# Editing a nanobody against a TipAS antibiotic-recognition domain

The target, a TipAS antibiotic-recognition domain-containing protein from Actinomycetes: MDEVSLYLDLVERVLREDPQQREGQAHMNALQRQWPDLAKQIAGTDLDPFSLDHRLPVYLAWVERQLGSSGSPADR

The starting nanobody (VHH): QLQLVESGGGLVQAGGSMRLSCAASRNIRLYEMGWHRQAPGKQRELVAKIFIIRTDYADSVKGRFTISRDNTKNTVYLQMNSLKVEDTAVYYCAALSKATNETYWGQGTQVTVSS

Predicted complex (target, then binder):
């Protein structure tokens, strides 16, 4: 199972634990639970969907780049 | 380049049930999957959509139709119960990438509800 699939399994679990939370909140809670360094990287930035679900597309594109098999040369 | 193939359509009596399937050529977990329909002379309309576990339905089908997905088969279903003549349409599977906002469509399957 690739890491993007593991991430989405975790989002699903987080949503089941609290079905009333915002979608972007569930995504950040899932990211924080398993990839806290990545969550720390984006918390409070323009990528952070926690309170702003409209950021989900740009957030998910970023998550896919971080957790997918593509290499990133600029991780500083 | 996501391919979607609908199946399960056909002729059904009013009050009956039918299950549509949409098989995807790739993993659909980052896609909002949906069913749309277009009746003759009408605009295409959203019927149901699902992303992860959250669903939404058109008011006209609530309580009668259920969208579901099987991620192990890359397949989305639409269970249609208590069918009405007004449900007669071509039903299309759609996939919206939540990461890129790209939308992919299937070729459609005809559902005909006879009275």
């Amino acid at each position: 199972m690739d890491e993007v699939s593991l991430y989405l399994d975790l989002v699903e679990r987080v949503l089941r634990e609290d079905p009333q939370q915002r979608e972007g909140q569930a995504h950040m809670n899932a990211l924080q639970r398993q990839w806290p360094d990545l969550a720390k990287q984006i918390a409070g930035t323009d990528l952070d969907p926690f309170s702003l679900d409209h950021r989900l597309p740009v957030y998910l594109a970023w998550v896919e780049r971080q957790l997918g098999s593509s290499g990133s040369p600029a991780d500083r | 380049q996501l391919q979607l193939v609908e199946s399960g359509g056909g002729l059904v009596q009013a009050g009956g049930s039918m299950r549509l399937s949409c098989a995807a050529s790739r993993n659909i977990r980052l896609y909002e999957m949906g069913w749309h329909r277009q009746a003759p002379g009408k605009q295409r309309e959203l019927v149901a959509k699902i992303f992860i576990i959250r669903t939404d339905y058109a008011d006209s089908v609530k309580g009668r139709f259920t969208i579901s997905r099987d991620n192990t088969k890359n397949t989305v279903y639409l269970q249609m119960n208590s069918l009405k003549v007004e449900d007669t349409a071509v039903y299309y599977c759609a996939a919206l990438s939540k990461a890129t906002n790209e939308t992919y469509w299937g070729q459609g399957t005809q559902v005909t509800v006879s009275s």

The site is mostly helical. Binder CDR1 meets target V4, S5, L8, D9 and E64, CDR2 covers target residues from V11 to E23, including the P19 to Q21 loop, and CDR3 reaches target A61. Numbering is sequential along each chain and follows no antibody scheme. None of these binders was made or tested; all structures and binding effects are computed.

## Trial 1: L30->F

The L30->F variant is predicted to bind far less strongly than the starting design, our first running best. Binder L30 sits against target V4, L8 and E64, and with phenylalanine no reliable pose emerges. The ring may be the wrong shape for this patch.

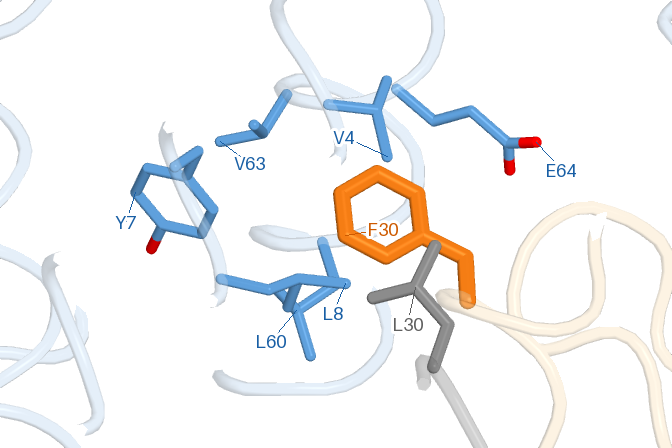
L30->F near target V4, L8 and E64, with the old side chain gray, the new one orange and target residues blue. Here and below, any dashes link polar atoms that lie close in one sampled model; the text goes by what most predictions agree on, which may be fewer bonds.

## Trial 2: R29->Y

R29->Y yields a looser predicted binder. Binder R29 forms a salt bridge with target D9, hydrogen-bonds to the S5 backbone and leans on L8. The tyrosine variant has no dependable pose, plausibly because this acidic surface favors a positive charge.

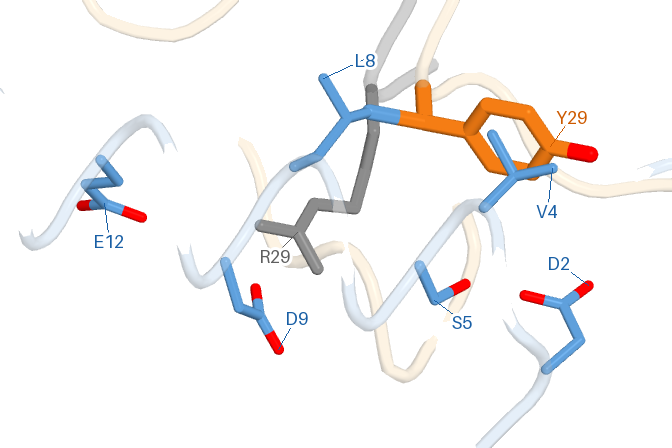
R29->Y beside target S5, L8, D9 and E12.

## Trial 3: I53->M

Carrying I53->M, the binder is expected to bind far worse. Binder I53 rests on target E12, L15 and R16, while the variant's placement is uncertain. A compact, branched side chain may suit this helix better than a flexible one.

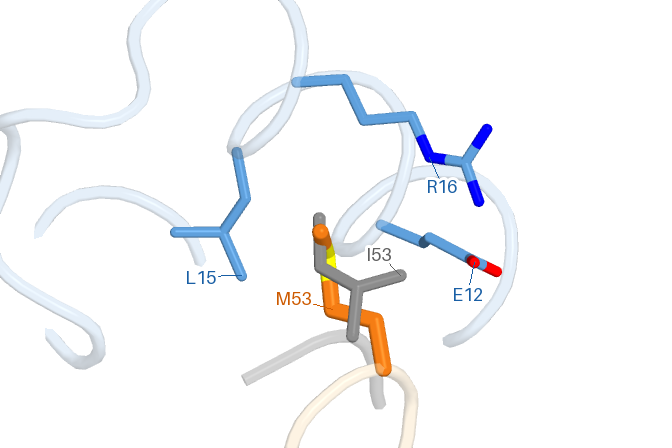
I53->M against target E12, L15 and R16.

## Trial 4: R29->L/I53->L/A99->S

Together, R29->L/I53->L/A99->S hurt predicted binding. They remove the charge that pairs with target D9, reshape the side chain on target L15 and add a hydroxyl by target A61. No clear pose results, and no single edit can be blamed.

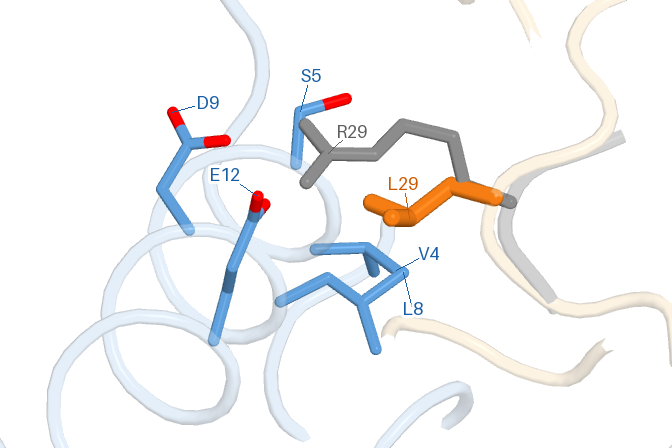
R29->L, laid onto the earlier design's pose, near target S5, L8 and D9.

## Trial 5: F51->Y

In the prediction, the F51->Y variant binds far less strongly than the running best. Binder F51 lies against target E23, and adding a hydroxyl leaves no trustworthy pose. That polar group may be poorly accommodated at the tip of the ring.

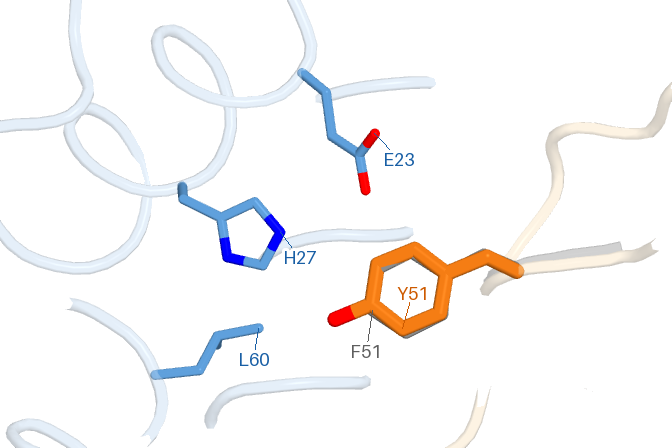
F51->Y with target E23, H27 and L60.

## Trial 6: I52->L

I52->L yields a tighter predicted binder and is carried forward. Binder L52 keeps isoleucine's contacts with target V11 and E12 and also reaches L8. Moving the branch farther from the backbone probably improves the fit against the helix.

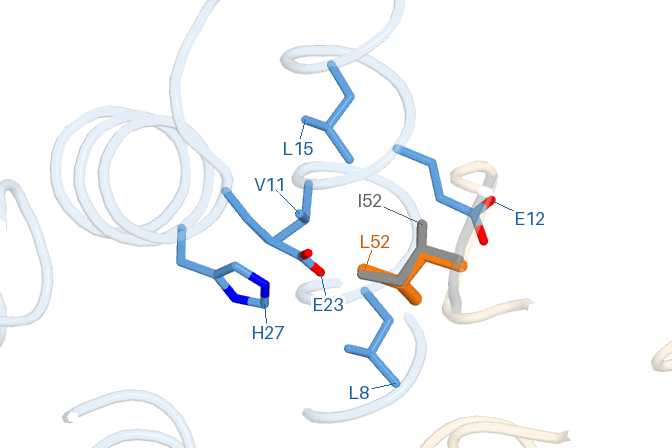
I52->L among target L8, V11, E12 and L15.

## Trial 7: R54->K

With R54->K, the binder is modelled to bind worse than the running best. Binder R54 touches target L15 and hydrogen-bonds to the backbone of P19 and Q21, whereas lysine holds no lasting contact. Positive charge alone appears insufficient here.

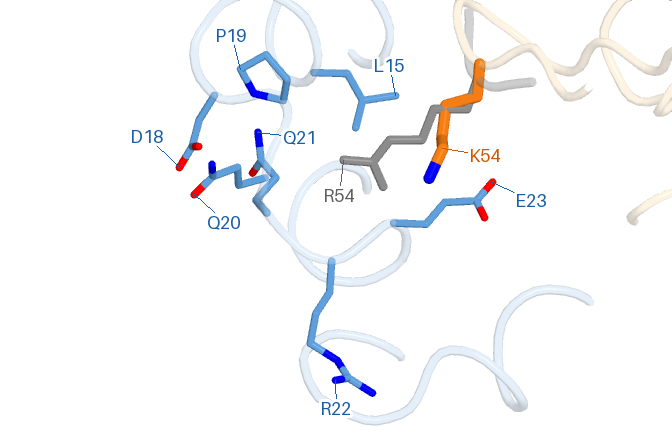
R54->K near target L15, P19 and Q21.

## Trial 8: F51->W

F51->W greatly helps predicted binding and joins L52 in the running best. Tryptophan keeps the packing against target E23, adds a hydrogen bond to it and reaches target L60. The indole offers both a broad face and an NH donor, which likely explains the gain. Binder L52 meanwhile trades target L8 for E23.

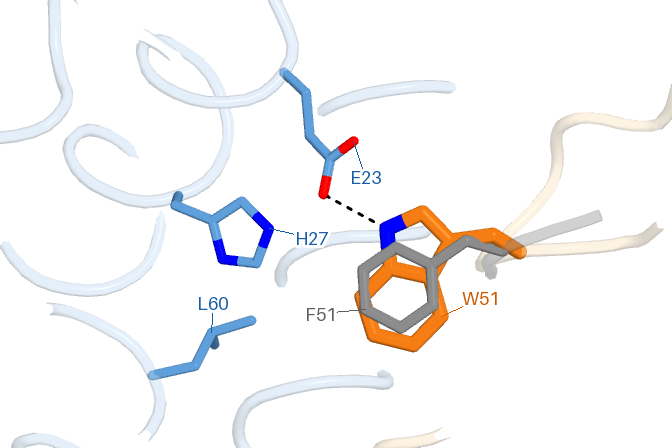
F51->W with target E23, H27 and L60.

## Trial 9: K98->A

The K98->A variant is predicted to bind far less strongly than the running best. Binder K98, in CDR3, only grazes target L56, P57 and L60, yet alanine leaves no reliable pose. Such light contacts do not explain so large a drop.

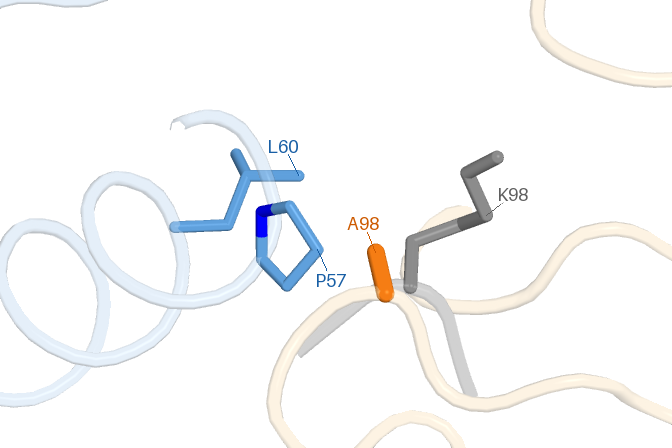
K98->A beside target P57 and L60.

## Trial 10: R29->S/L30->Q/A99->V

R29->S/L30->Q/A99->V yields a much looser predicted binder. In the running best, R29 pairs with target D9 and E12, L30 covers target V4, L8 and E64, and A99 meets target L60 and A61. The variant cannot be placed with confidence. Losing charge and hydrophobic surface in CDR1 is a plausible cause, but the edits are not separated.

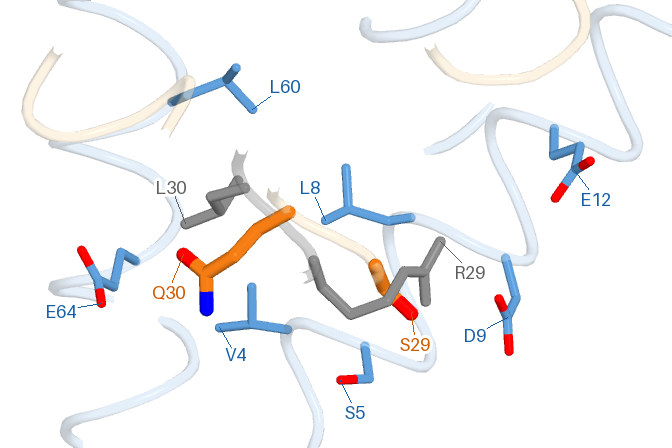
R29->S and L30->Q near target V4, L8, D9, E12 and E64.

## Trial 11: L52->V

Carrying L52->V, the binder is expected to bind far worse. Binder L52 spans target V11, E12, L15 and E23, while valine reaches only E12. Binder R29 also swaps its salt bridges to target D9 and E12 for one to D2, and binder W51 loses its packing against target E23. The shorter side chain seems to unsettle its neighbors.

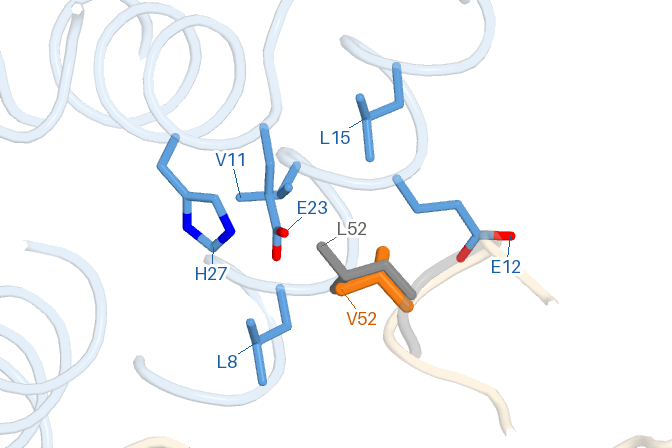
L52->V among target V11, E12, L15 and E23.

## Trial 12: K98->M/A99->I/N101->Q

The CDR3 edits K98->M/A99->I/N101->Q help predicted binding, and all are carried forward. Binder I99 sits on target L60 and A61 as alanine did, while M98 and Q101 only skim the surface around target P57. Binder L52 regains target L8. Extra hydrophobic bulk may help, but the credit belongs to the set.

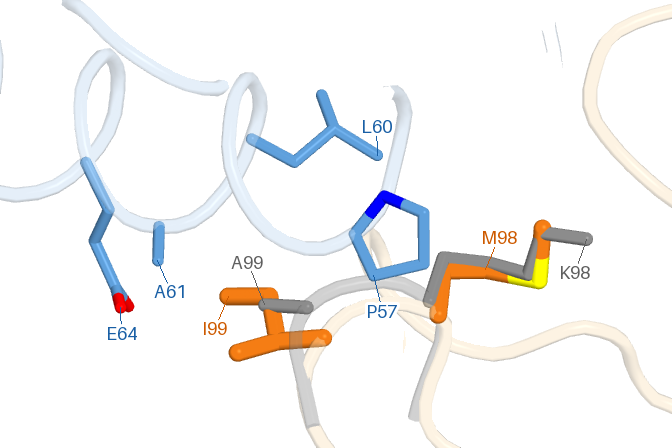
A99->I and K98->M with target P57, L60 and A61.

## Trial 13: R29->E/L52->V/R54->L

As modelled, the R29->E/L52->V/R54->L variant binds far less strongly than the running best, with no settled pose. It puts a negative charge by target D9 and E12, repeats the valine that hurt alone, and removes the arginine that bonds to the target loop. Each could contribute.

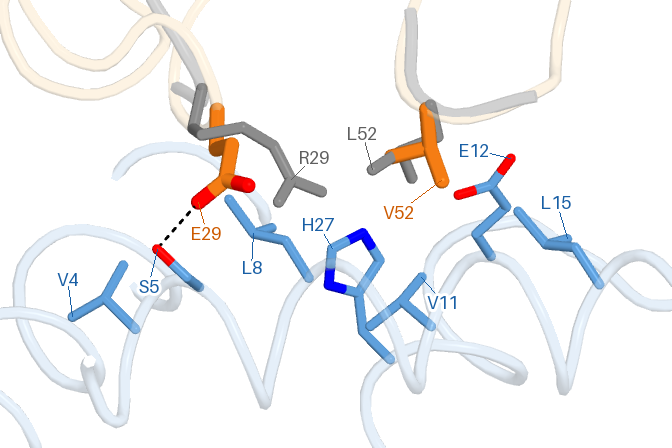
L52->V and R29->E near target S5, L8, E12 and L15.

## Trial 14: W51->Y

W51->Y yields a looser predicted binder. Tyrosine still lies against target E23 but loses the hydrogen bond and the L60 contact. Nearby contacts rearrange: binder L30 exchanges target V4 and E64 for L60, and binder R54 gains a salt bridge to target E23, apparently too little to compensate.

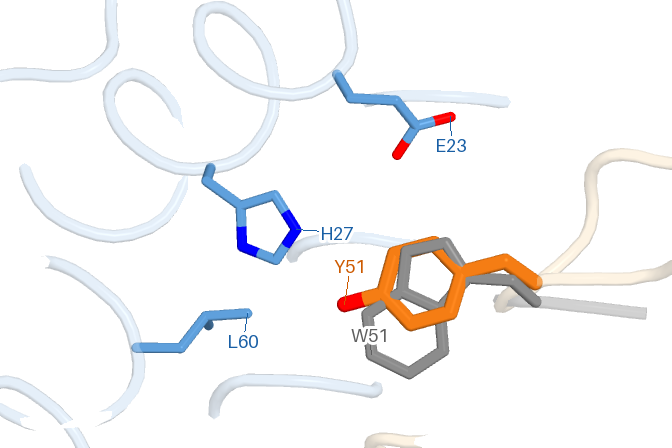
W51->Y with target E23, H27 and L60.

## Trial 15: W51->N

With W51->N, the binder is predicted to bind far worse. Asparagine keeps a hydrogen bond to target E23 but loses the packing against E23 and L60, and binder L30 slips off target V4 and E64. This suggests that the hydrogen bond is not enough without the large ring.

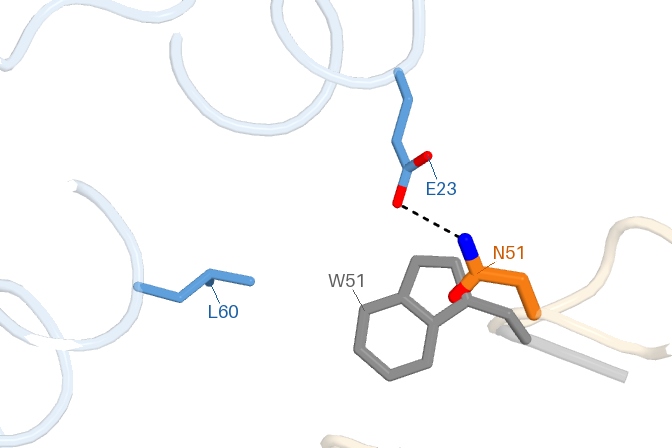
W51->N with target E23 and L60.

## Trial 16: N27->Q/L52->T/I53->E

N27->Q/L52->T/I53->E greatly hurts predicted binding and leaves the pose unresolved. Binder N27 only brushes target D2, whereas L52 and I53 press on the target helix around E12 and L15. Making that pair polar, with an acid near target E12, is a likely cause, though no edit is isolated.

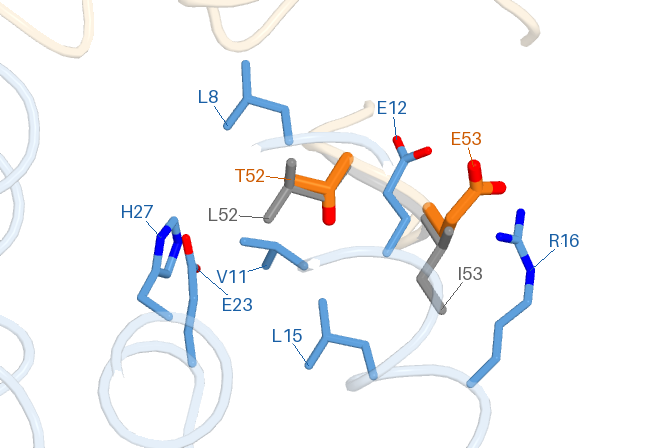
L52->T and I53->E, laid onto the earlier design's pose, near target E12, L15 and R16.

## Trial 17: L30->T

The L30->T variant is expected to bind less strongly than the running best. Leucine nestles against target V4, L8 and E64, while threonine hardly reaches V4 and L8, probably because it is too short. Binder R29 also loses its hydrogen bond to the target S5 backbone.

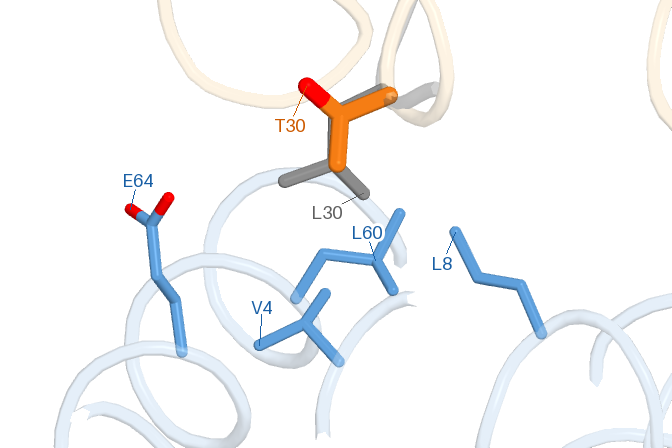
L30->T near target V4, L8 and E64.

## Trial 18: M98->R

M98->R yields a binder predicted to be about equivalent to the running best, so M98 stays. Methionine lightly touches target P57 and L60, while arginine forms a salt bridge with target E23. The cost of taking those charges out of water may offset the pairing.

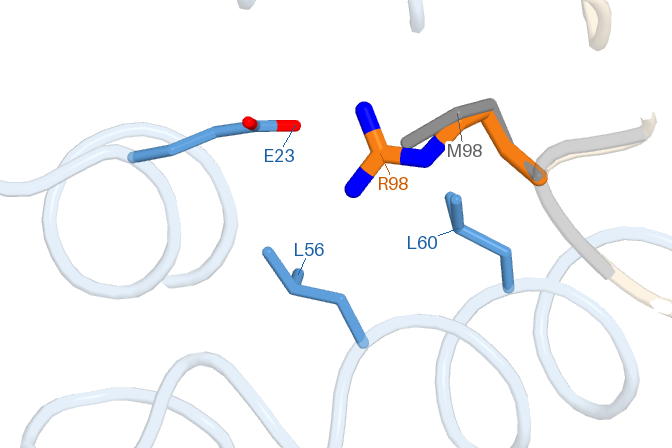
M98->R with target E23, L56 and L60.

## Trial 19: R54->M

Carrying R54->M, the binder is modelled to bind much like the running best, so R54 stays. Methionine gives up the backbone hydrogen bonds to target P19 and Q21 and lies against L15 and E23 instead. Packing can apparently replace those bonds, whereas lysine supplies neither.

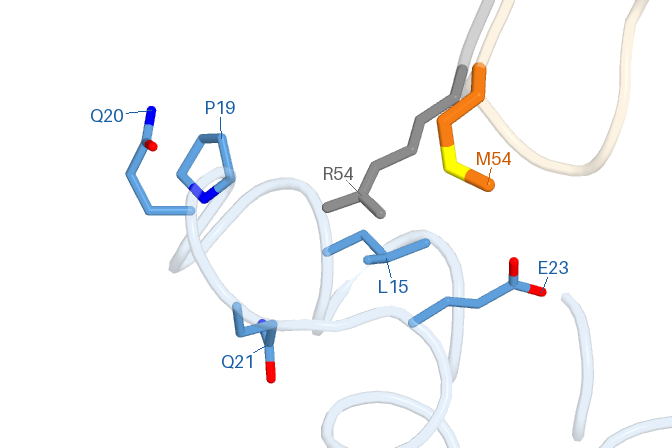
R54->M near target L15, P19, Q21 and E23.

## The best design and what the target favors

The overall best comes from trial 12 and carries F51->W/I52->L/K98->M/A99->I/N101->Q. It is predicted to bind far better than the start, with a confidently modelled interface.

Its sequence: QLQLVESGGGLVQAGGSMRLSCAASRNIRLYEMGWHRQAPGKQRELVAKIWLIRTDYADSVKGRFTISRDNTKNTVYLQMNSLKVEDTAVYYCAALSMITQETYWGQGTQVTVSS

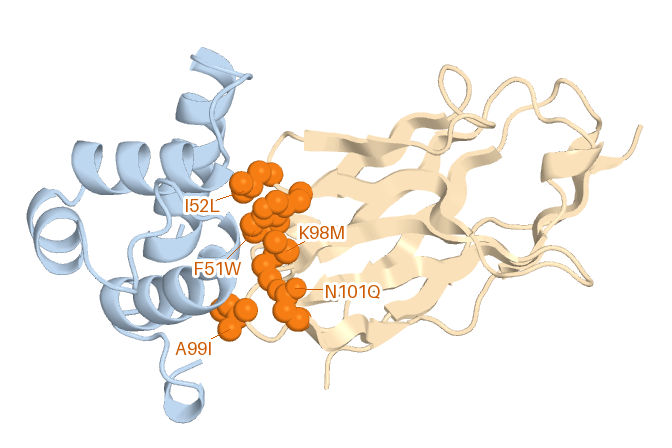
The final complex, with the target pale blue, the binder pale orange and side chains that differ from the start as orange spheres.

In CDR2, the predictions favor tryptophan at binder position 51 to span target E23 and L60, with leucine at 52 and isoleucine at 53 on the helix around target E12 and L15. Binder position 54 accepts arginine for backbone hydrogen bonds or methionine for packing.

In CDR1, they favor arginine at 29, facing target D9 and E12, and leucine at 30, on target V4, L8 and E64. In CDR3, I99 covers target L60 and A61, though its benefit is seen only alongside M98 and Q101. Binder position 98 tolerates long side chains, whether neutral or positive.

The predictions argue against giving up the binder's positive charge at 29, shortening 30, 51, 52 or 98, and using lysine at 54. Shape appears to matter as well as hydrophobicity, since phenylalanine at 30, valine at 52 and methionine at 53 all sharply lower predicted binding.